# Fitting an antibody to a gene transfer agent protein

How does an antibody grip a surface where greasy side chains, charged arginines and exposed backbone lie side by side? This site on a gene transfer agent protein poses that problem: burying nonpolar surface pays, but polar groups stripped of water need new partners. Every structure and outcome here is a computed prediction, not a laboratory measurement.

The target: MANPYAGEVALTVDGQTYAMKLTLGVLAELEHELEAGSLVAVVERFEAGQYRTRDVLLLLKAGLRGGGWTGQIGDLAQADIEGGPIHAARAAATLLARAFALPETASGP

The starting antibody Fv: VH: QVQLVQSGAEVKKPGASVKVSCKASGYTFTMLLTNWMRQAPGQGLEWMGWISPFFDSATYADKFQGRVTFTLDTSISTAYMELSRLRSDDTAVYYCARMPIIPSENEPEKWGQGTLVTVSS VL: DVVMTQSPLSLPVTLGQPASISCRSSQSLLFQDGISLLHWYLQKPGQSPQLLIYLASKRAWGVPDRFSGSGSGTDFTLKISRVEAEDVGVYYCMQSFHDRFTFGQGTKLEIK

Modelled complex:
């Protein structure tokens, strides 16, 4: 049975809503794709308010794939994300925070 | 401590342009939106748009599209708003505000002191 | 664009009494797990606006606990448990759910 607090973050891409999640397999792929840094470095940038645009794109791709999305990174760059780029950046930050049990701007009770 | 200091009051004739500056101290342009608002005398706040170095883009309210341009000079931590083809109903106090993309207690929102722009013949 | 509607637009209050301001959005502002991207501002006479409440219910730094926010989705309320003279000004709600932000019309709070 899925845990409703299992680190999932909703994102609507081209009219379809996905439950994004950073699984262990996806985290390993993300670590590889971050080449010049690590997930630890991404977490540190997040905590310092120093997110890079590439961090957001890679997190969203990884999270969407964890939620069953089958597109490619280029498809994401052209996609209609509900709420626009600000919403996308917030979703990526939330996804990372939930994967590493970091403080969120709006953690539940 | 972050502070936003705006350029001084301006008096302009109809048809001219105005460029208001907004300089940040003790702060870098990263995961922020520099928002511009205005407030006509006795009226409410009106959002004009934002510019972000993080997204490398600006978004403008429809009412101002085509008349307003936002720019940044990151080397001096200064944002600019230029409004062209001024009319008398553009008379207002213009505000800049730095708003974090991800709202949090750790990156407080800051507003400039406002810049009065008066458009009269 | 999302339309933000405040009620009342004018709010005379006796010192020490409670005050309540409503804000309704034309679209849901709900982001995740009960988080709504709705914020409250106070503009005191002659001053710039200042953030009072963010994410519907969280007090900004330095804001007294007599201020509280509630609501989710489309309906939001700002409450002041006991109005003080320094609370005079215009209160605005603002949404940041979409790239195109919008303010409510404002509620002018006055001591009667």
């Amino acid at each position: 049975m899925a845990n409703p607090y299992a680190g999932e973050v909703a994102l609507t891409v081209d009219g379809q809503t996905y439950a994004m999640k950073l699984t262990l397999g996806v985290l390993a792929e993300l670590e590889h794709e971050l080449e010049a840094g690590s997930l630890v470095a991404v977490v540190e940038r997040f905590e310092a308010g120093q997110y890079r645009t590439r961090d957001v794109l890679l997190l969203l791709k990884a999270g969407l794939r964890g939620g069953g999305w089958t597109g490619q990174i280029g498809d994401l760059a052209q996609a209609d994300i509900e709420g626009g780029p600000i919403h996308a950046a917030r979703a990526a930050a939330t996804l990372l925070a939930r994967a590493f049990a970091l403080p969120e701007t709006a953690s539940g009770p | 401590q972050v502070q936003l200091v705006q350029s001084g009051a301006e008096v302009k004739k109809p048809g001219a342009s105005v460029k208001v500056s907004c300089k940040a101290s003790g702060y870098t342009f990263t995961m922020l939106l520099t928002n511009w608002m205005r407030q006509a005398p006795g009226q409410g706040l009106e959002w004009m748009g934002w510019i972000s170095p993080f997204f490398d883009s600006a978004t403008y309210a429809d009412k101002f599209q085509g008349r307003v341009t936002f720019t940044l000079d990151t080397s001096i931590s200064t944002a600019y708003m230029e409004l062209s083809r001024l009319r008398s109903d553009d008379t207002a106090v213009y505000y800049c505000a730095r708003m974090p993309i991800i709202p949090s207690e750790n990156e407080p929102e800051k507003w400039g002191q406002g810049t009065l722009v008066t458009v009269s013949s | 664009d999302v339309v933000m509607t405040q009620s009342p637009l004018s709010l005379p209050v006796t010192l020490g009494q409670p005050a309540s301001i409503s804000c309704r959005s034309s679209q849901s502002l709900l982001f995740q797990d009960g988080i709504s991207l709705l914020h409250w501002y106070l503009q005191k006479p002659g001053q710039s606006p200042q953030l009072l409440i963010y994410l519907a219910s969280k007090r900004a730094w330095g804001v007294p606990d007599r201020f509280s926010g509630s609501g989710s989705g489309t309906d939001f309320t700002l409450k002041i448990s006991r109005v003080e003279a320094e609370d005079v000004g215009v209160y605005y709600c603002m949404q940041s759910f979409h790239d195109r932000f919008t303010f409510g019309q404002g509620t002018k709070l006055e001591i009667k």

Numbering runs sequentially along each chain, and antibody residues are marked heavy or light. Each round tests one substitution on the running best, initially this starting design.

## Light phenylalanine 31 to glutamate

What happens when an acid replaces a ring in CDR-L1? Predicted affinity probably falls, and the running best stands. Light Phe31 lies against His87, Arg90 and Ala91 on a target helix, whereas the glutamate variant cannot be placed reliably. A nearby arginine, it seems, does not guarantee that an acid will suit.

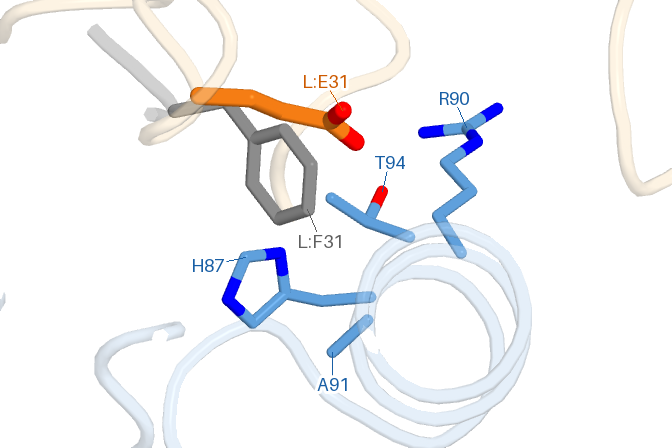
Light phenylalanine 31 (gray) to glutamate (orange), with target His87, Arg90, Ala91 and Thr94 (blue). Only one of the repeated predictions is pictured each time, with dashes for its possible hydrogen bonds; the discussion ignores those that don't recur across predictions.

## Light phenylalanine 97 to aspartate

How does a similar exchange fare in CDR-L3? Predicted binding is essentially unchanged, and the substitution is not kept. Light Phe97 rests on target His87, while aspartate finds no lasting partner, so this ring's contact appears dispensable.

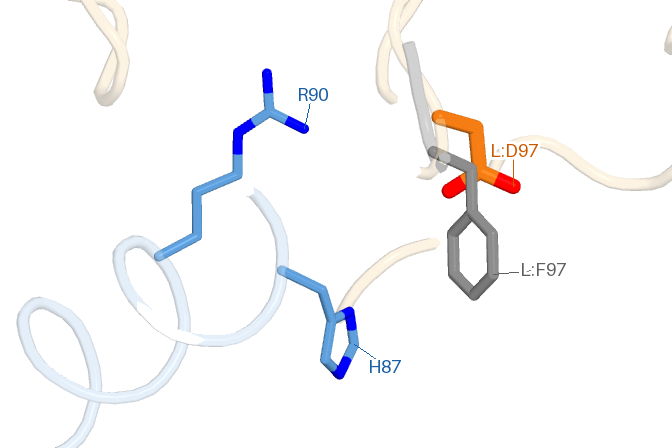
Light phenylalanine 97 to aspartate, with target His87 and Arg90.

## Light phenylalanine 97 to tyrosine

What if that ring gains a hydroxyl instead? This is predicted to improve binding, and light Tyr97 joins the running best. Tyrosine leans on target His87 as phenylalanine does, and elsewhere heavy Phe29 comes to touch target Gly49. The local contacts do not explain the gain.

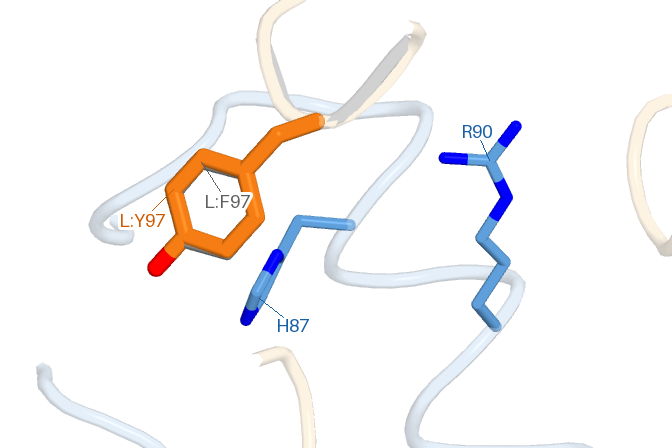
Light phenylalanine 97 to tyrosine, with target His87 and Arg90.

## Light phenylalanine 31 to serine

What does a small, polar serine do at light position 31? Predicted affinity falls sharply, so phenylalanine stays. No trustworthy arrangement of the complex emerges. Serine is plausibly too short to replace the ring's coverage of target His87, Arg90 and Ala91.

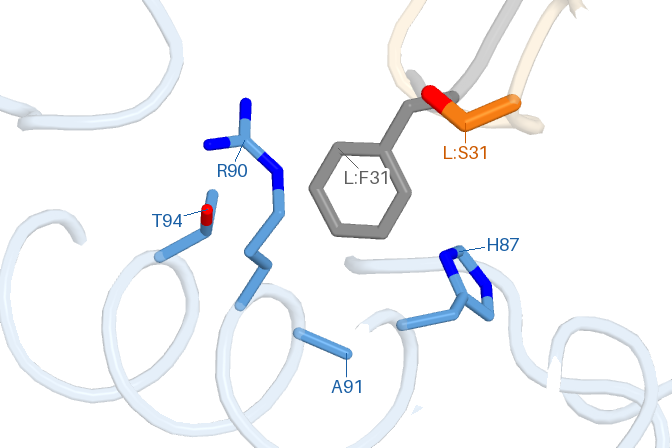
Light phenylalanine 31 to serine, with target His87, Arg90, Ala91 and Thr94.

## Heavy isoleucine 101 to methionine

How does flexible methionine compare with branched isoleucine in CDR-H3? It is predicted to be harmful and is dropped. Both residues hydrogen-bond to target Arg90 through their backbone, and methionine also reaches target Ala89. Isoleucine's branching may steady the loop in a way that outweighs the extra contact.

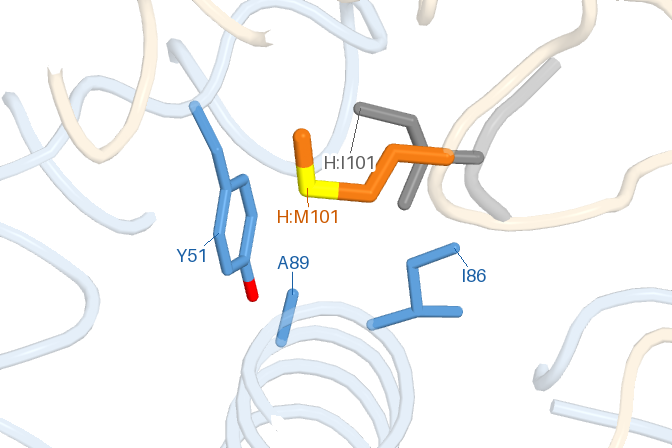
Heavy isoleucine 101 to methionine, with target Tyr51, Ile86 and Ala89.

## Light phenylalanine 31 to arginine

What about long, positively charged arginine at light position 31? The variant is predicted to bind far worse and is set aside. The ring's packing on the target helix gives way to an uncertain docking. Repulsion from target Arg90 may contribute, but loss of the ring is what this shares with glutamate and serine.

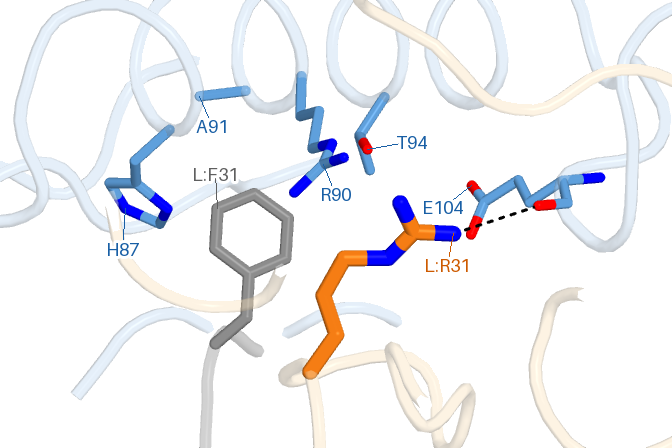
Light phenylalanine 31 to arginine, with target His87, Arg90, Ala91 and Glu104.

## Light glutamine 32 to glutamate

What follows when the neighboring amide in CDR-L1 becomes an acid? Predicted binding is greatly reduced, and glutamine remains. Light Gln32 touches target Val9 and hydrogen-bonds to the backbone of target Ala10, on a strand. The glutamate variant has no dependable placement. Although similar in shape, glutamate's charged side chain cannot donate a hydrogen bond, which may be what this backbone needs.

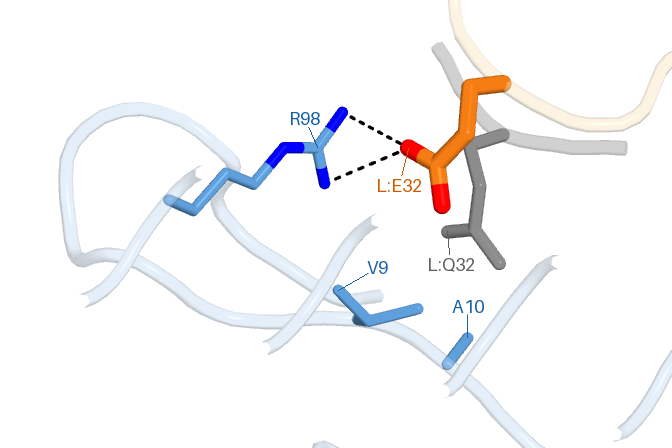
Light glutamine 32 to glutamate, with target Val9, Ala10 and Arg98.

## Heavy methionine 31 to asparagine

How does a short amide fare in place of methionine in CDR-H1? Predicted affinity rises, and heavy Asn31 is carried forward. Methionine at this stage touches only target Tyr51. Asparagine sits against target Gln50 and Tyr51 and hydrogen-bonds to the backbone of Gly49 and Tyr51, plausibly satisfying polar groups that this loop leaves exposed.

Elsewhere, the backbone of light Gln32 bonds to target Arg98, and light Asp33 forms a salt bridge with target Arg90. Heavy Phe29, Ile101 and Ile102 lose their respective contacts with target Gly49, Arg90 and Ala93, so the effect may not be purely local.

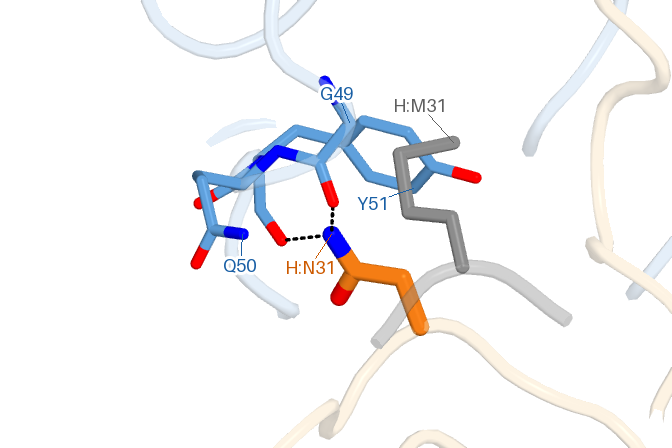
Heavy methionine 31 to asparagine, with target Gly49, Gln50 and Tyr51.

## Light phenylalanine 31 to tyrosine

What if light position 31 keeps its ring and adds a hydroxyl? This is predicted to impair binding, leaving the running best as it is. Tyrosine still covers target His87 and Arg90, but trades packing against Ala91 for a hydrogen bond to its backbone. Among other shifts, light Asp33 loses its salt bridge. The new bond may not repay the cost of taking a hydroxyl out of water.

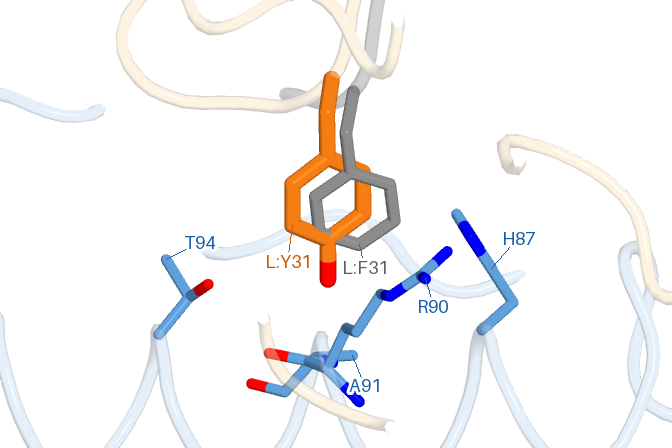
Light phenylalanine 31 to tyrosine, with target His87, Arg90, Ala91 and Thr94.

## Heavy phenylalanine 54 to isoleucine

How does isoleucine compare with a ring in CDR-H2? Predicted binding is reduced, so phenylalanine is retained. Heavy Phe54 spans target Tyr51, Arg52, Thr53 and Val56, and its backbone hydrogen-bonds to Thr53. Isoleucine reaches only Tyr51 and Arg52, the antibody shifts, and heavy Asn31 loses its bond to target Gly49. The patch seems to need breadth as well as greasiness.

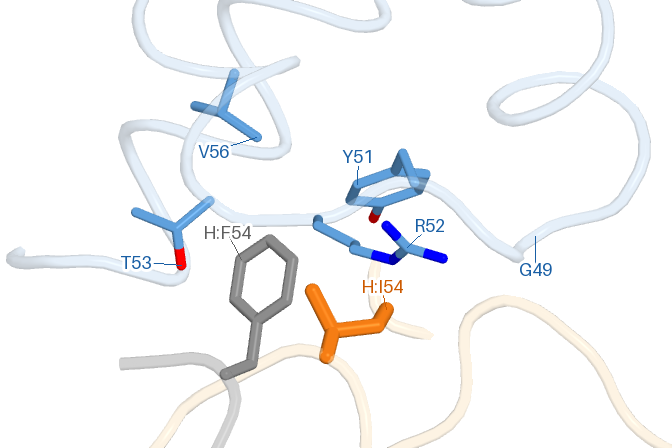
Heavy phenylalanine 54 to isoleucine, with target Tyr51, Arg52, Thr53 and Val56.

## Light leucine 55 to phenylalanine

What does a bulkier phenylalanine do in CDR-L2? It is predicted to be harmful, and leucine stays. Light Leu55 only grazes target Arg90, and the ring makes no consistent contact. Although heavy CDR-H3 gains contacts, light Gln32 and Asp33 lose their bonds to target Arg98 and Arg90 respectively, suggesting that the bulk disturbs CDR-L1.

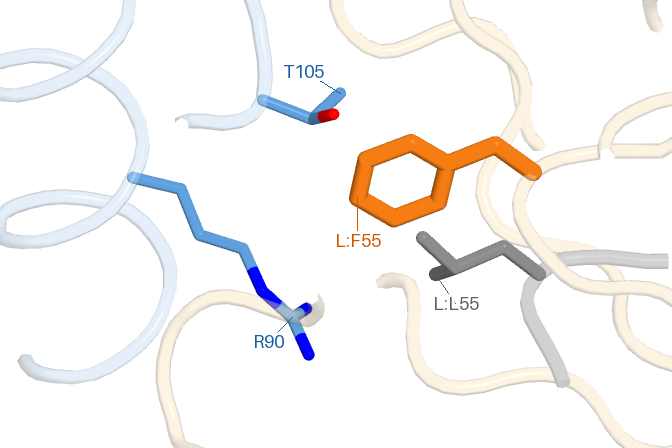
Light leucine 55 to phenylalanine, with target Arg90 and Thr105.

## Light leucine 37 to tyrosine

What happens when a leucine in CDR-L1 becomes tyrosine? The substitution is predicted to be helpful and enters the running best. Both side chains press against target Arg90, but an aromatic face may better suit arginine's flat, positive end.

Meanwhile, heavy Ile101 regains its backbone bond to target Arg90, and heavy Asn106 bonds to the backbone of target Glu47. Light Asp33 gives up its salt bridge and touches target Thr94.

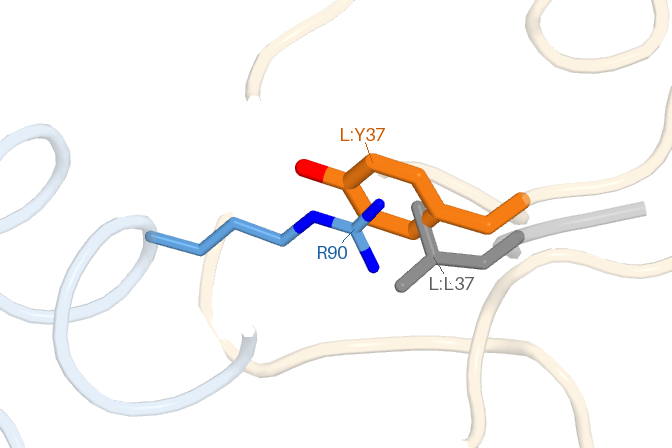
Light leucine 37 to tyrosine, with target Arg90.

## Light tyrosine 97 to leucine

How does nonaromatic leucine fare at light position 97? It is predicted to be harmless but brings no gain, so tyrosine stays. Light Tyr97 rests on target His87 and bonds to it through its own backbone, whereas leucine merely brushes target Arg90. Those histidine contacts apparently contribute little here.

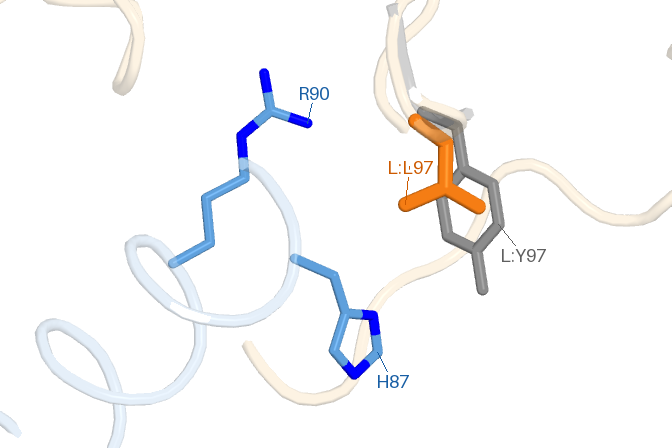
Light tyrosine 97 to leucine, with target His87 and Arg90.

## Light tyrosine 97 to glutamine

What about polar glutamine in the same place? Predicted binding is about unchanged, and tyrosine is again retained. Glutamine keeps the backbone bond to target His87 and replaces ring packing with a side-chain hydrogen bond, consistent with a tolerant position.

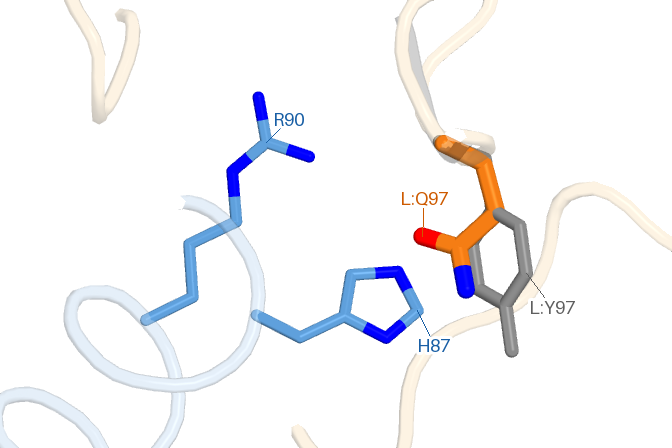
Light tyrosine 97 to glutamine, with target His87 and Arg90.

## What this target wants

The best design overall combines heavy Asn31, light Tyr37 and light Tyr97, and is predicted to bind far better than the start.

Its sequence: VH: QVQLVQSGAEVKKPGASVKVSCKASGYTFTNLLTNWMRQAPGQGLEWMGWISPFFDSATYADKFQGRVTFTLDTSISTAYMELSRLRSDDTAVYYCARMPIIPSENEPEKWGQGTLVTVSS VL: DVVMTQSPLSLPVTLGQPASISCRSSQSLLFQDGISYLHWYLQKPGQSPQLLIYLASKRAWGVPDRFSGSGSGTDFTLKISRVEAEDVGVYYCMQSYHDRFTFGQGTKLEIK

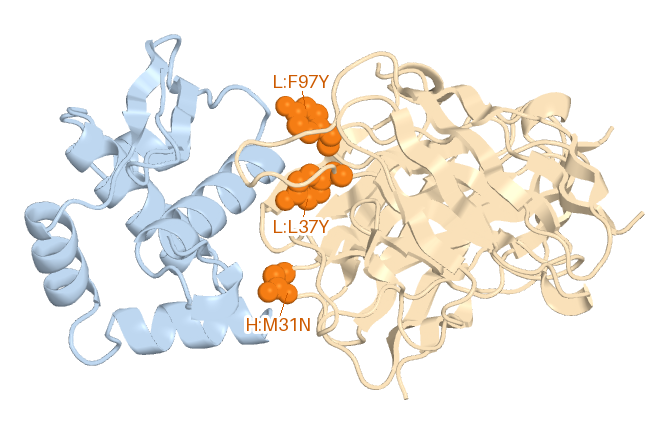
The final complex, with the target pale blue, the antibody pale orange and the substituted side chains as orange spheres.

On the target helix, the predictions favor aromatic rings: phenylalanine at light 31 across His87, Arg90 and Ala91, and tyrosine at light 37 against Arg90. Heavy Leu33, Trp50 and Phe55 and light Phe101 surround target Ile86, though no round tests them. Around target Tyr51, the preference is for a broad ring at heavy 54. Where the target offers backbone, amides are favored: asparagine at heavy 31 for the loop and glutamine at light 32 for the strand. Light 97 is permissive, with tyrosine preferred over phenylalanine, yet leucine and glutamine about equal to it in the final setting.

The predictions argue against charge, a small polar side chain or even an added hydroxyl at light 31, and against an acid at light 32. They also disfavor treating hydrophobic residues as interchangeable, as isoleucine at heavy 54, methionine at heavy 101 and phenylalanine at light 55 each lower predicted affinity.